Questions and answers on a minibinder for the Gordonia regulatory protein MarR

The target is the regulatory protein MarR from Gordonia; the sequence shown may be one domain of it.

Target sequence: MPERHEDPLLLQLLRAAQLISDRLAPVLDDCGVTGEQWRVLEVLAAGEGLPMTDLSRLAVLPPASATRAVDRLISLALVYRRADPLDRRRVMVFLSPHGAQTTATVGERRRAIERELAGAIGSRRYLGITDGLDHLIRAQTATGDDAADRSATDLSATDLSATSG

Starting design, a minibinder of 76 residues: MSKKEMFKEALKLFVEWAKKRGEKPEEYIFIFFESLSKENKKILLKAYYEFLKEQGEEEYKKAEKYLKKMEKILKE

This is the structural model for those sequences.
Amino acid sequence: MPERHEDPLLLQLLRAAQLISDRLAPVLDDCGVTGEQWRVLEVLAAGEGLPMTDLSRLAVLPPASATRAVDRLISLALVYRRADPLDRRRVMVFLSPHGAQTTATVGERRRAIERELAGAIGSRRYLGITDGLDHLIRAQTATGDDAADRSATDLSATDLSATSG
Amino acid sequence: MSKKEMFKEALKLFVEWAKKRGEKPEEYIFIFFESLSKENKKILLKAYYEFLKEQGEEEYKKAEKYLKKMEKILKE
């Protein structure tokens, strides 16, 4: 009987991400976008536009990869660039109406995949993973985001700020 | 679907989105145009002329100022 192997956390996360990405790949192929391009779309869908530096960080892409993904998405009419109305030196990236429609469609199918995963391992276990990952990420995020909480020791651990990972 | 046809679909969505919000679609289409490579700017301009032909003279007149700006940019 093979001995159970305890992988380091990073390897577990990479394997899980790959498996989830493989489930999503047919959906993305139908829409003509890659996984990196989808990460950019998904990050943009959460807000009202982002500068390239924030987009690169939030989509977890090297700056050059983020630029190539954005350029390709612009060529697909899924995003556009615009000078920041509040600071014209800053160029912001936005979803186009076509990008918003594509993102909503793919997002619904992504949520269906996530429901299948939750069903396969149980909702409690699934929520434990997503909650645990959220807390881990918040704990490791740059301290500048929650500087006030860094000095407050009377709060629960869930209020503790994190360094960026 | 050809790049031109994809752009025509995007233009339709820009118009629907902008009119729903009380915005001028020709302004947003121009902003999108400015984002594109030179090659894709040419394709979009062709798609926009075809799209406007399908929409009628009123829509063409609203876009006319921006069409002139687009042509000027492509000559440079």

Nothing here was tested at the bench: the structures are computed, and every effect on binding is a model's prediction.

1. Could L36E give the binder a tighter hold on the target? The working design is, for now, the starting design. Its L36 lies in the loop just after the binder's second helix, where the oily side chain rests against I74 of the target. No, a much looser hold is predicted, and L36 stays. The model finds no placement of the E36 variant that it trusts, so there are no new contacts to read. A likely reason is that a charged glutamate is a poor partner for the greasy isoleucine that leucine was covering.

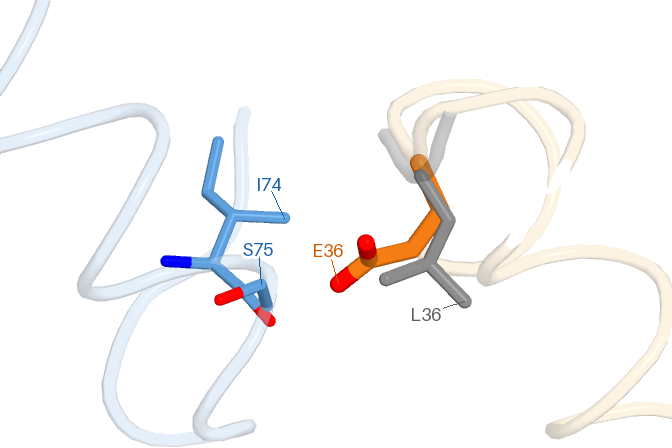
Close-up of L36E laid onto the earlier design's pose, with the old side chain in gray, the new one in orange and the target's I74 and S75 in blue. Each close-up shows one of several predicted models, with close polar atoms joined by dashes; the text goes by what most predictions agree on, which may be fewer bonds.

2. Would F14M help or hurt the interaction with the target? F14 is on the binder's first helix, and its aromatic ring sits against three target residues: Y80, S96 and P97. Hurt, and badly, according to the model, so the working design keeps F14. With M14 the predicted complex is too uncertain for its contacts to be described. Methionine is also oily, so loss of greasiness alone is an unlikely explanation. What it lacks is a ring, and the flat aromatic face may be what suits the target's tyrosine and proline.

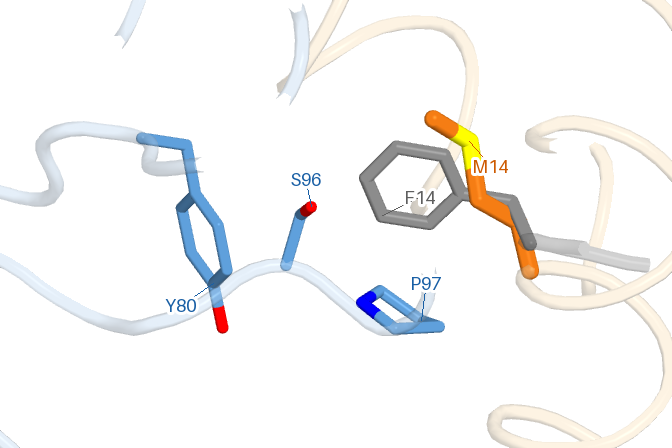
Close-up of F14M, with the target's Y80, S96 and P97.

3. Does the S35K variant weaken or strengthen the association of the binder with the target? S35, near the end of the binder's second helix, is a small residue in a busy place. It touches the target's I74 and Y80, and its side chain hydrogen-bonds to the backbone of R81. The replacement weakens the association severely, by prediction, and S35 is retained. The model offers no dependable position for K35. Lysine is much larger than serine and carries a positive charge, which probably fits badly in a spot this close to the target's arginines.

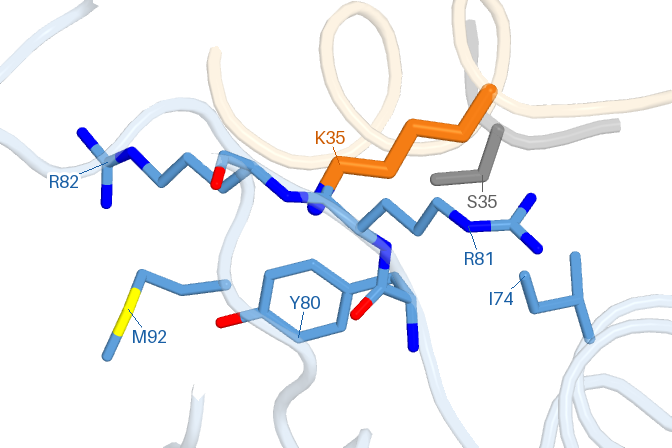
Close-up of S35K laid onto the earlier design's pose, with the target's I74, Y80, R81, R82 and M92.

4. Is this a worse binder after I31D than the working design is? I31 is on the binder's second helix, its oily side chain lying against the target's Y80 and R82. No, it is predicted to bind better, and D31 joins the working design. The new side chain still touches Y80 and R82, and now forms a salt bridge with R82. Trading an oily residue for an acidic one beside a positively charged arginine is a plausible source of the gain, though this trial cannot separate the effect of the charge from that of simply being polar.

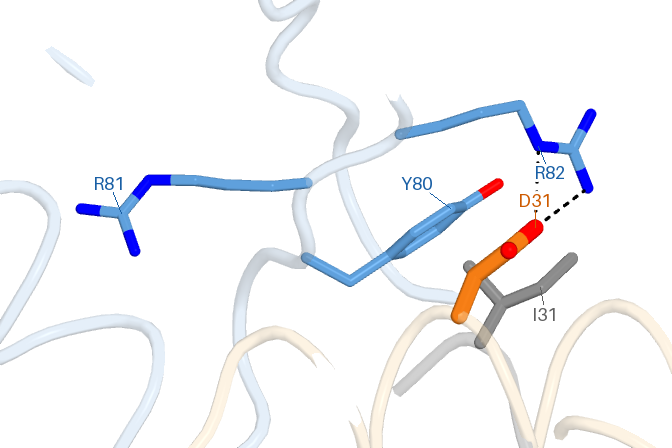
Close-up of I31D, with the target's Y80, R81 and R82.

5. Could D31E give the binder a tighter hold on the target? D31, carried in the working design, touches the target's Y80 and R82 and makes a salt bridge with R82. Glutamate has the same charge on a slightly longer side chain. No, the model expects a far looser hold, and D31 remains. Yet E31 is shown with the very same contacts, salt bridge included. The contacts therefore do not explain the drop. The extra length is the obvious difference, but how it would do harm is not visible here.

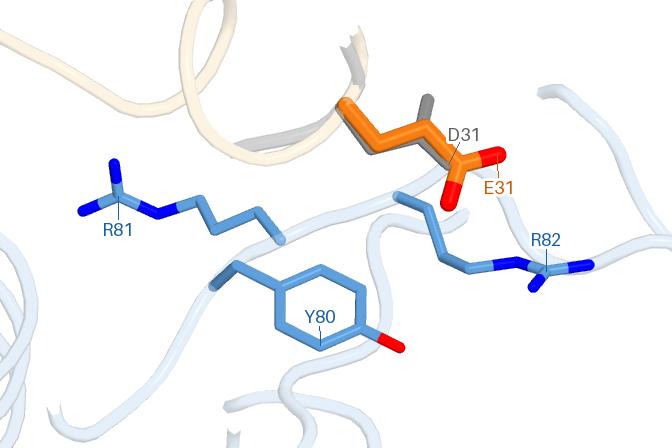
Close-up of D31E, with the target's Y80, R81 and R82.

6. Would L13F help or hurt the interaction with the target? L13 is on the binder's first helix, next to F14, and in the working design it lies against the target's H98 and Q101. Hurt, by a large margin in the model's ranking, so L13 is kept. F13 holds on to H98 and Q101 and even reaches P97 as well. More contact has not meant a better prediction, and the contact list gives no reason for the fall. Phenylalanine is bulkier than leucine, but whether that is the trouble remains open.

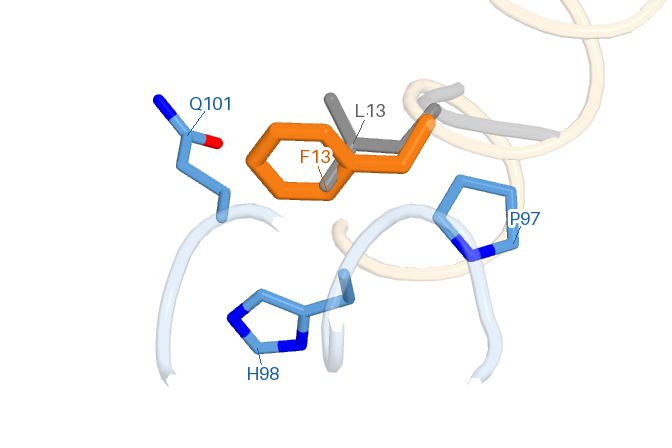
Close-up of L13F, with the target's P97, H98 and Q101.

7. Does the L13I variant weaken or strengthen the association of the binder with the target? The position is the same, with L13 of the working design against the target's H98 and Q101. Isoleucine is as oily as leucine and the same size, differing only in where it branches. It weakens the association greatly, the model predicts, and L13 stays once more. I13 touches P97, H98 and Q101, so again nothing appears to be lost. The contacts leave this result unexplained, and size cannot account for it.

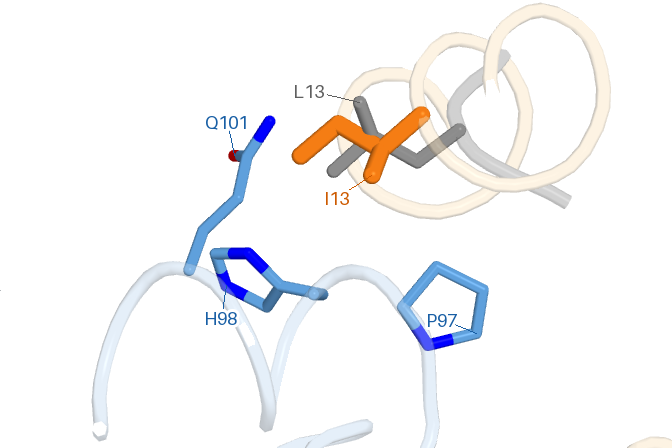
Close-up of L13I, with the target's P97, H98 and Q101.

8. Is this a worse binder after F14A than the working design is? F14 of the binder's first helix still covers the target's Y80, S96 and P97, and alanine would cut that large ring down to a stub. Yes, it is predicted to bind much worse, and F14 is kept. A14 has only a faint touch on P97 left. Elsewhere, the binder's Y28 picks up contacts with S96 and P97, but evidently not enough to make up the difference. The likely cause is the loss of a broad aromatic surface from this patch.

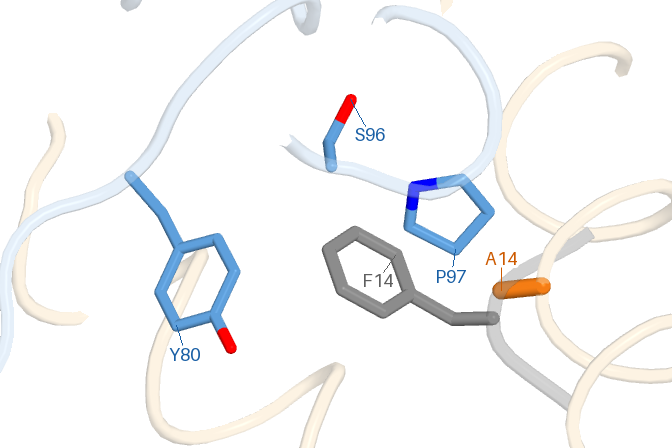
Close-up of F14A, with the target's Y80, S96 and P97.

9. Could F32N give the binder a tighter hold on the target? F32 sits on the binder's second helix and lies against the target's I74, A77 and Y80, a mostly oily group. Asparagine is smaller and polar. No, a far looser hold is predicted, so F32 stays in the working design. The model cannot place the N32 variant with any assurance, and its contacts are best left unread. The probable reason is that a short polar side chain cannot replace the greasy surface that phenylalanine offers to I74 and A77.

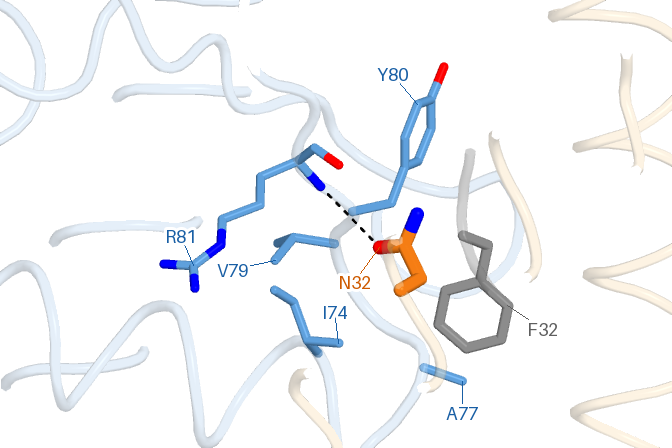
Close-up of F32N, with the target's I74, A77, V79, Y80 and R81.

10. Would D31S help or hurt the interaction with the target? D31 of the binder touches the target's Y80 and R82 and forms the salt bridge with R82. Serine is small and polar but has no charge. Neither, really: the model rates the two about level, and the working design keeps D31. S31 still touches Y80, while both the contact and the salt bridge with R82 are gone. This suggests that the salt bridge adds little to the predicted binding, and that a small polar residue may be enough here.

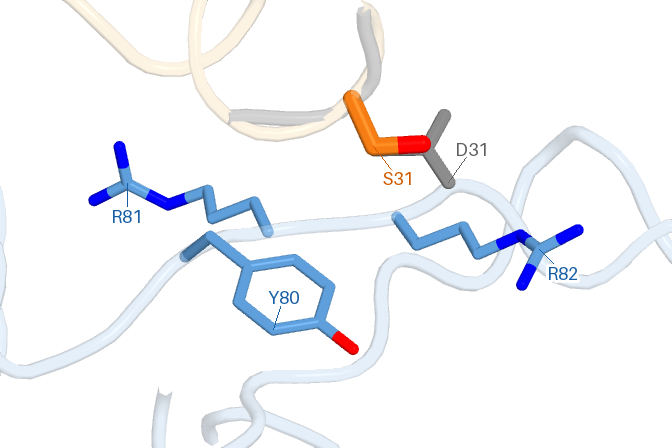
Close-up of D31S, with the target's Y80, R81 and R82.

11. Does the L13E variant weaken or strengthen the association of the binder with the target? L13, on the binder's first helix, makes oily contact with the target's H98 and Q101. Glutamate would put a charge there instead. It does neither, by the model's estimate, and the working design goes on with L13. E13 still touches H98 and gains hydrogen bonds to both its side chain and its backbone, while the contact with Q101 disappears. The new polar bonds may roughly pay for the oily contact given up.

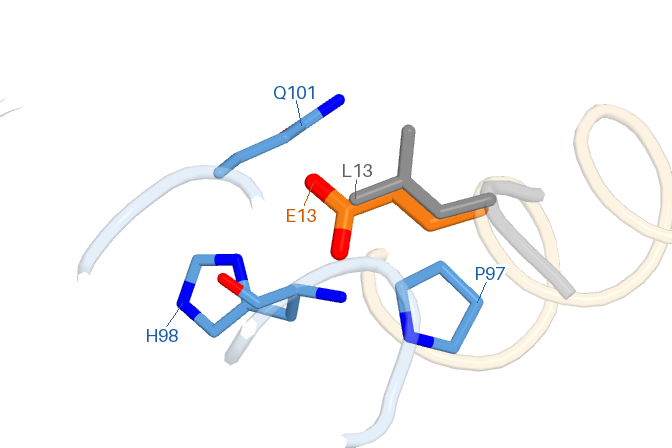
Close-up of L13E, with the target's P97, H98 and Q101.

12. Is this a worse binder after K3L than the working design is? K3 is near the start of the binder's first helix. Its side chain hydrogen-bonds to the backbone of the target's S75, but its positive charge also lies close to that of R72, which should be mildly unfavorable. Yes, much worse, the model predicts, and K3 is retained. L3 does little more than graze S75. Leucine removes the clash of charges, but its side chain cannot hydrogen-bond, and that lost bond is the likelier reason for the decline.

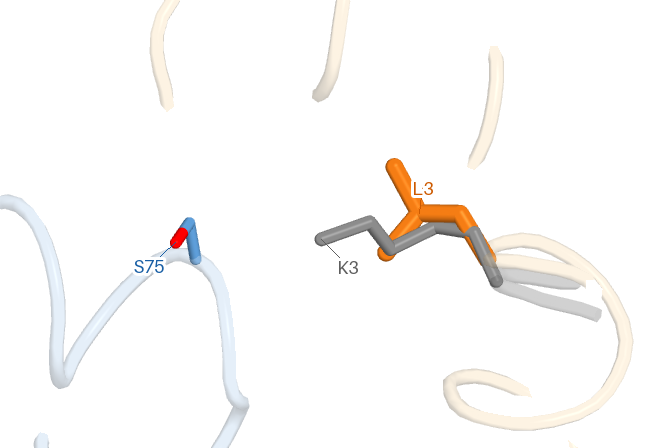
Close-up of K3L, with the target's S75.

13. Could F32R give the binder a tighter hold on the target? F32 of the binder's second helix is still in place against the target's I74, A77 and Y80. Arginine is long enough to cover some surface, but it brings a positive charge. No, the hold is predicted to be far looser, and F32 stays. The model has no reliable arrangement to show for R32. A charged group is probably costly where the target presents oily residues such as I74 and A77, whatever the length of the side chain that carries it.

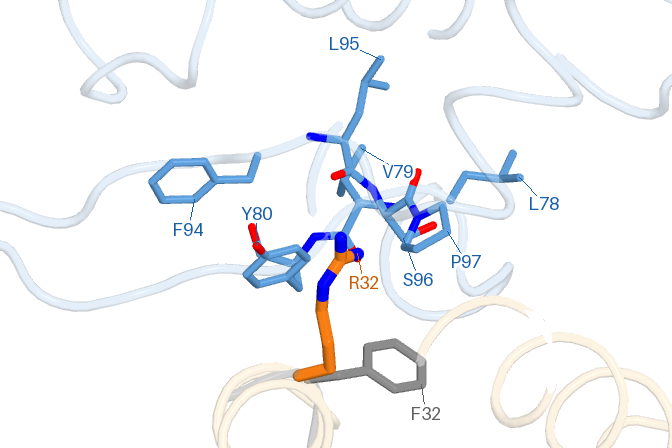
Close-up of F32R laid onto the earlier design's pose, with target residues including L78, V79, Y80, S96 and P97.

14. Would F14W help or hurt the interaction with the target? F14 of the binder lies against the target's Y80, S96 and P97, and tryptophan would put a larger aromatic side chain in the same place. Help, the model predicts, and W14 enters the working design alongside D31. W14 touches the same three residues, so the gain does not come from any new partner. A reasonable inference is that the wider aromatic surface covers the tyrosine and proline more fully.

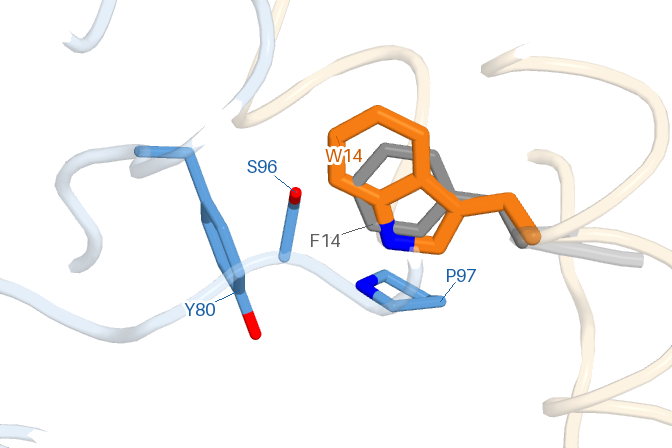
Close-up of F14W, with the target's Y80, S96 and P97.

15. Does the K3Q variant weaken or strengthen the association of the binder with the target? K3 keeps its hydrogen bond to the backbone of the target's S75 and its uneasy closeness to R72. Glutamine is polar but uncharged. It does neither, as far as the model can tell, and K3 remains in the working design. Q3 makes the same hydrogen bond to the S75 backbone, without the like charge near R72. That fits the idea that the bond matters here and the charge counts for little.

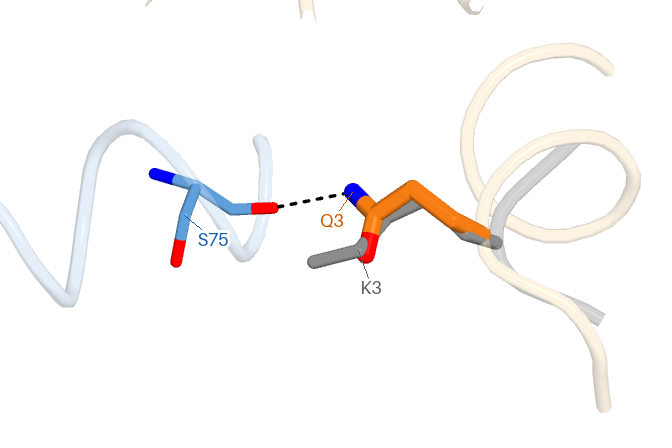
Close-up of K3Q, with the target's S75.

16. Is this a worse binder after F32Q than the working design is? F32 lies against the target's I74, A77 and Y80, and glutamine would offer a polar, uncharged side chain of middling length. Yes, it is predicted to bind far worse, and F32 stays. No placement of the Q32 variant earns the model's confidence. Polarity is again the likely fault, since glutamine has no greasy ring to set against I74 and A77.

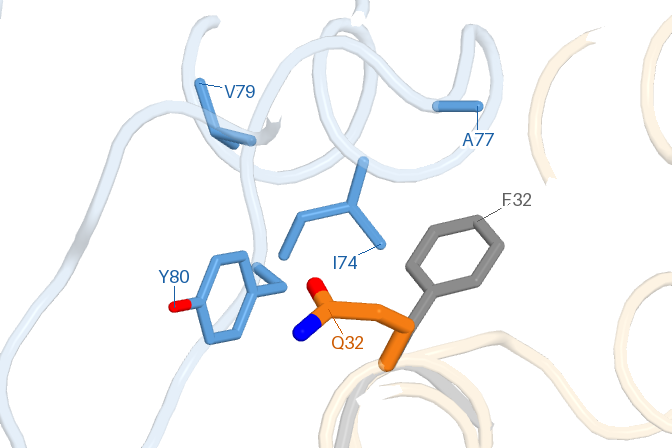
Close-up of F32Q laid onto the earlier design's pose, with the target's I74, A77, V79 and Y80.

The best design overall is therefore the starting design with I31D and F14W, predicted to bind far better than the original, in a complex the model places with confidence.

Final design: MSKKEMFKEALKLWVEWAKKRGEKPEEYIFDFFESLSKENKKILLKAYYEFLKEQGEEEYKKAEKYLKKMEKILKE

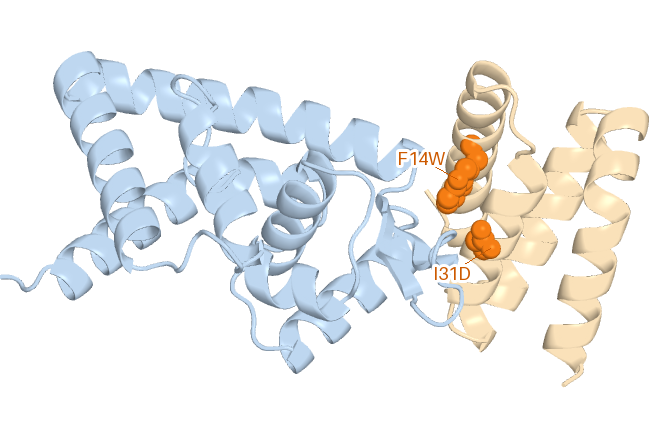
The whole final complex, with the target in pale blue, the binder in pale orange, and the side chains that differ from the starting design as orange spheres.

What does this target want from a binder? The predictions favor a large aromatic residue at position 14, against Y80, S96 and P97: tryptophan ranks above phenylalanine, while methionine and alanine fall far behind. Position 32 calls for phenylalanine over I74, A77 and Y80, and asparagine, arginine and glutamine all fail there. Position 36 favors oily leucine against I74 over an acid. Position 35 favors small serine, bonded to the R81 backbone, over bulky, charged lysine. Position 3 needs a side chain that can hydrogen-bond to the S75 backbone, which lysine and glutamine do and leucine does not.

Position 31, near Y80 and R82, favors a short polar residue. Aspartate beats isoleucine and serine about matches it, but glutamate is best avoided, for reasons the contacts do not show. Position 13, near H98, accepts leucine or glutamate but not phenylalanine or isoleucine, and that too is unexplained. M6 on L76, F7 on A77, W17 on P97, and Y28 on Y80 and R82 complete the modelled interface, but no replacement was tried at any of them, so their importance is still a guess.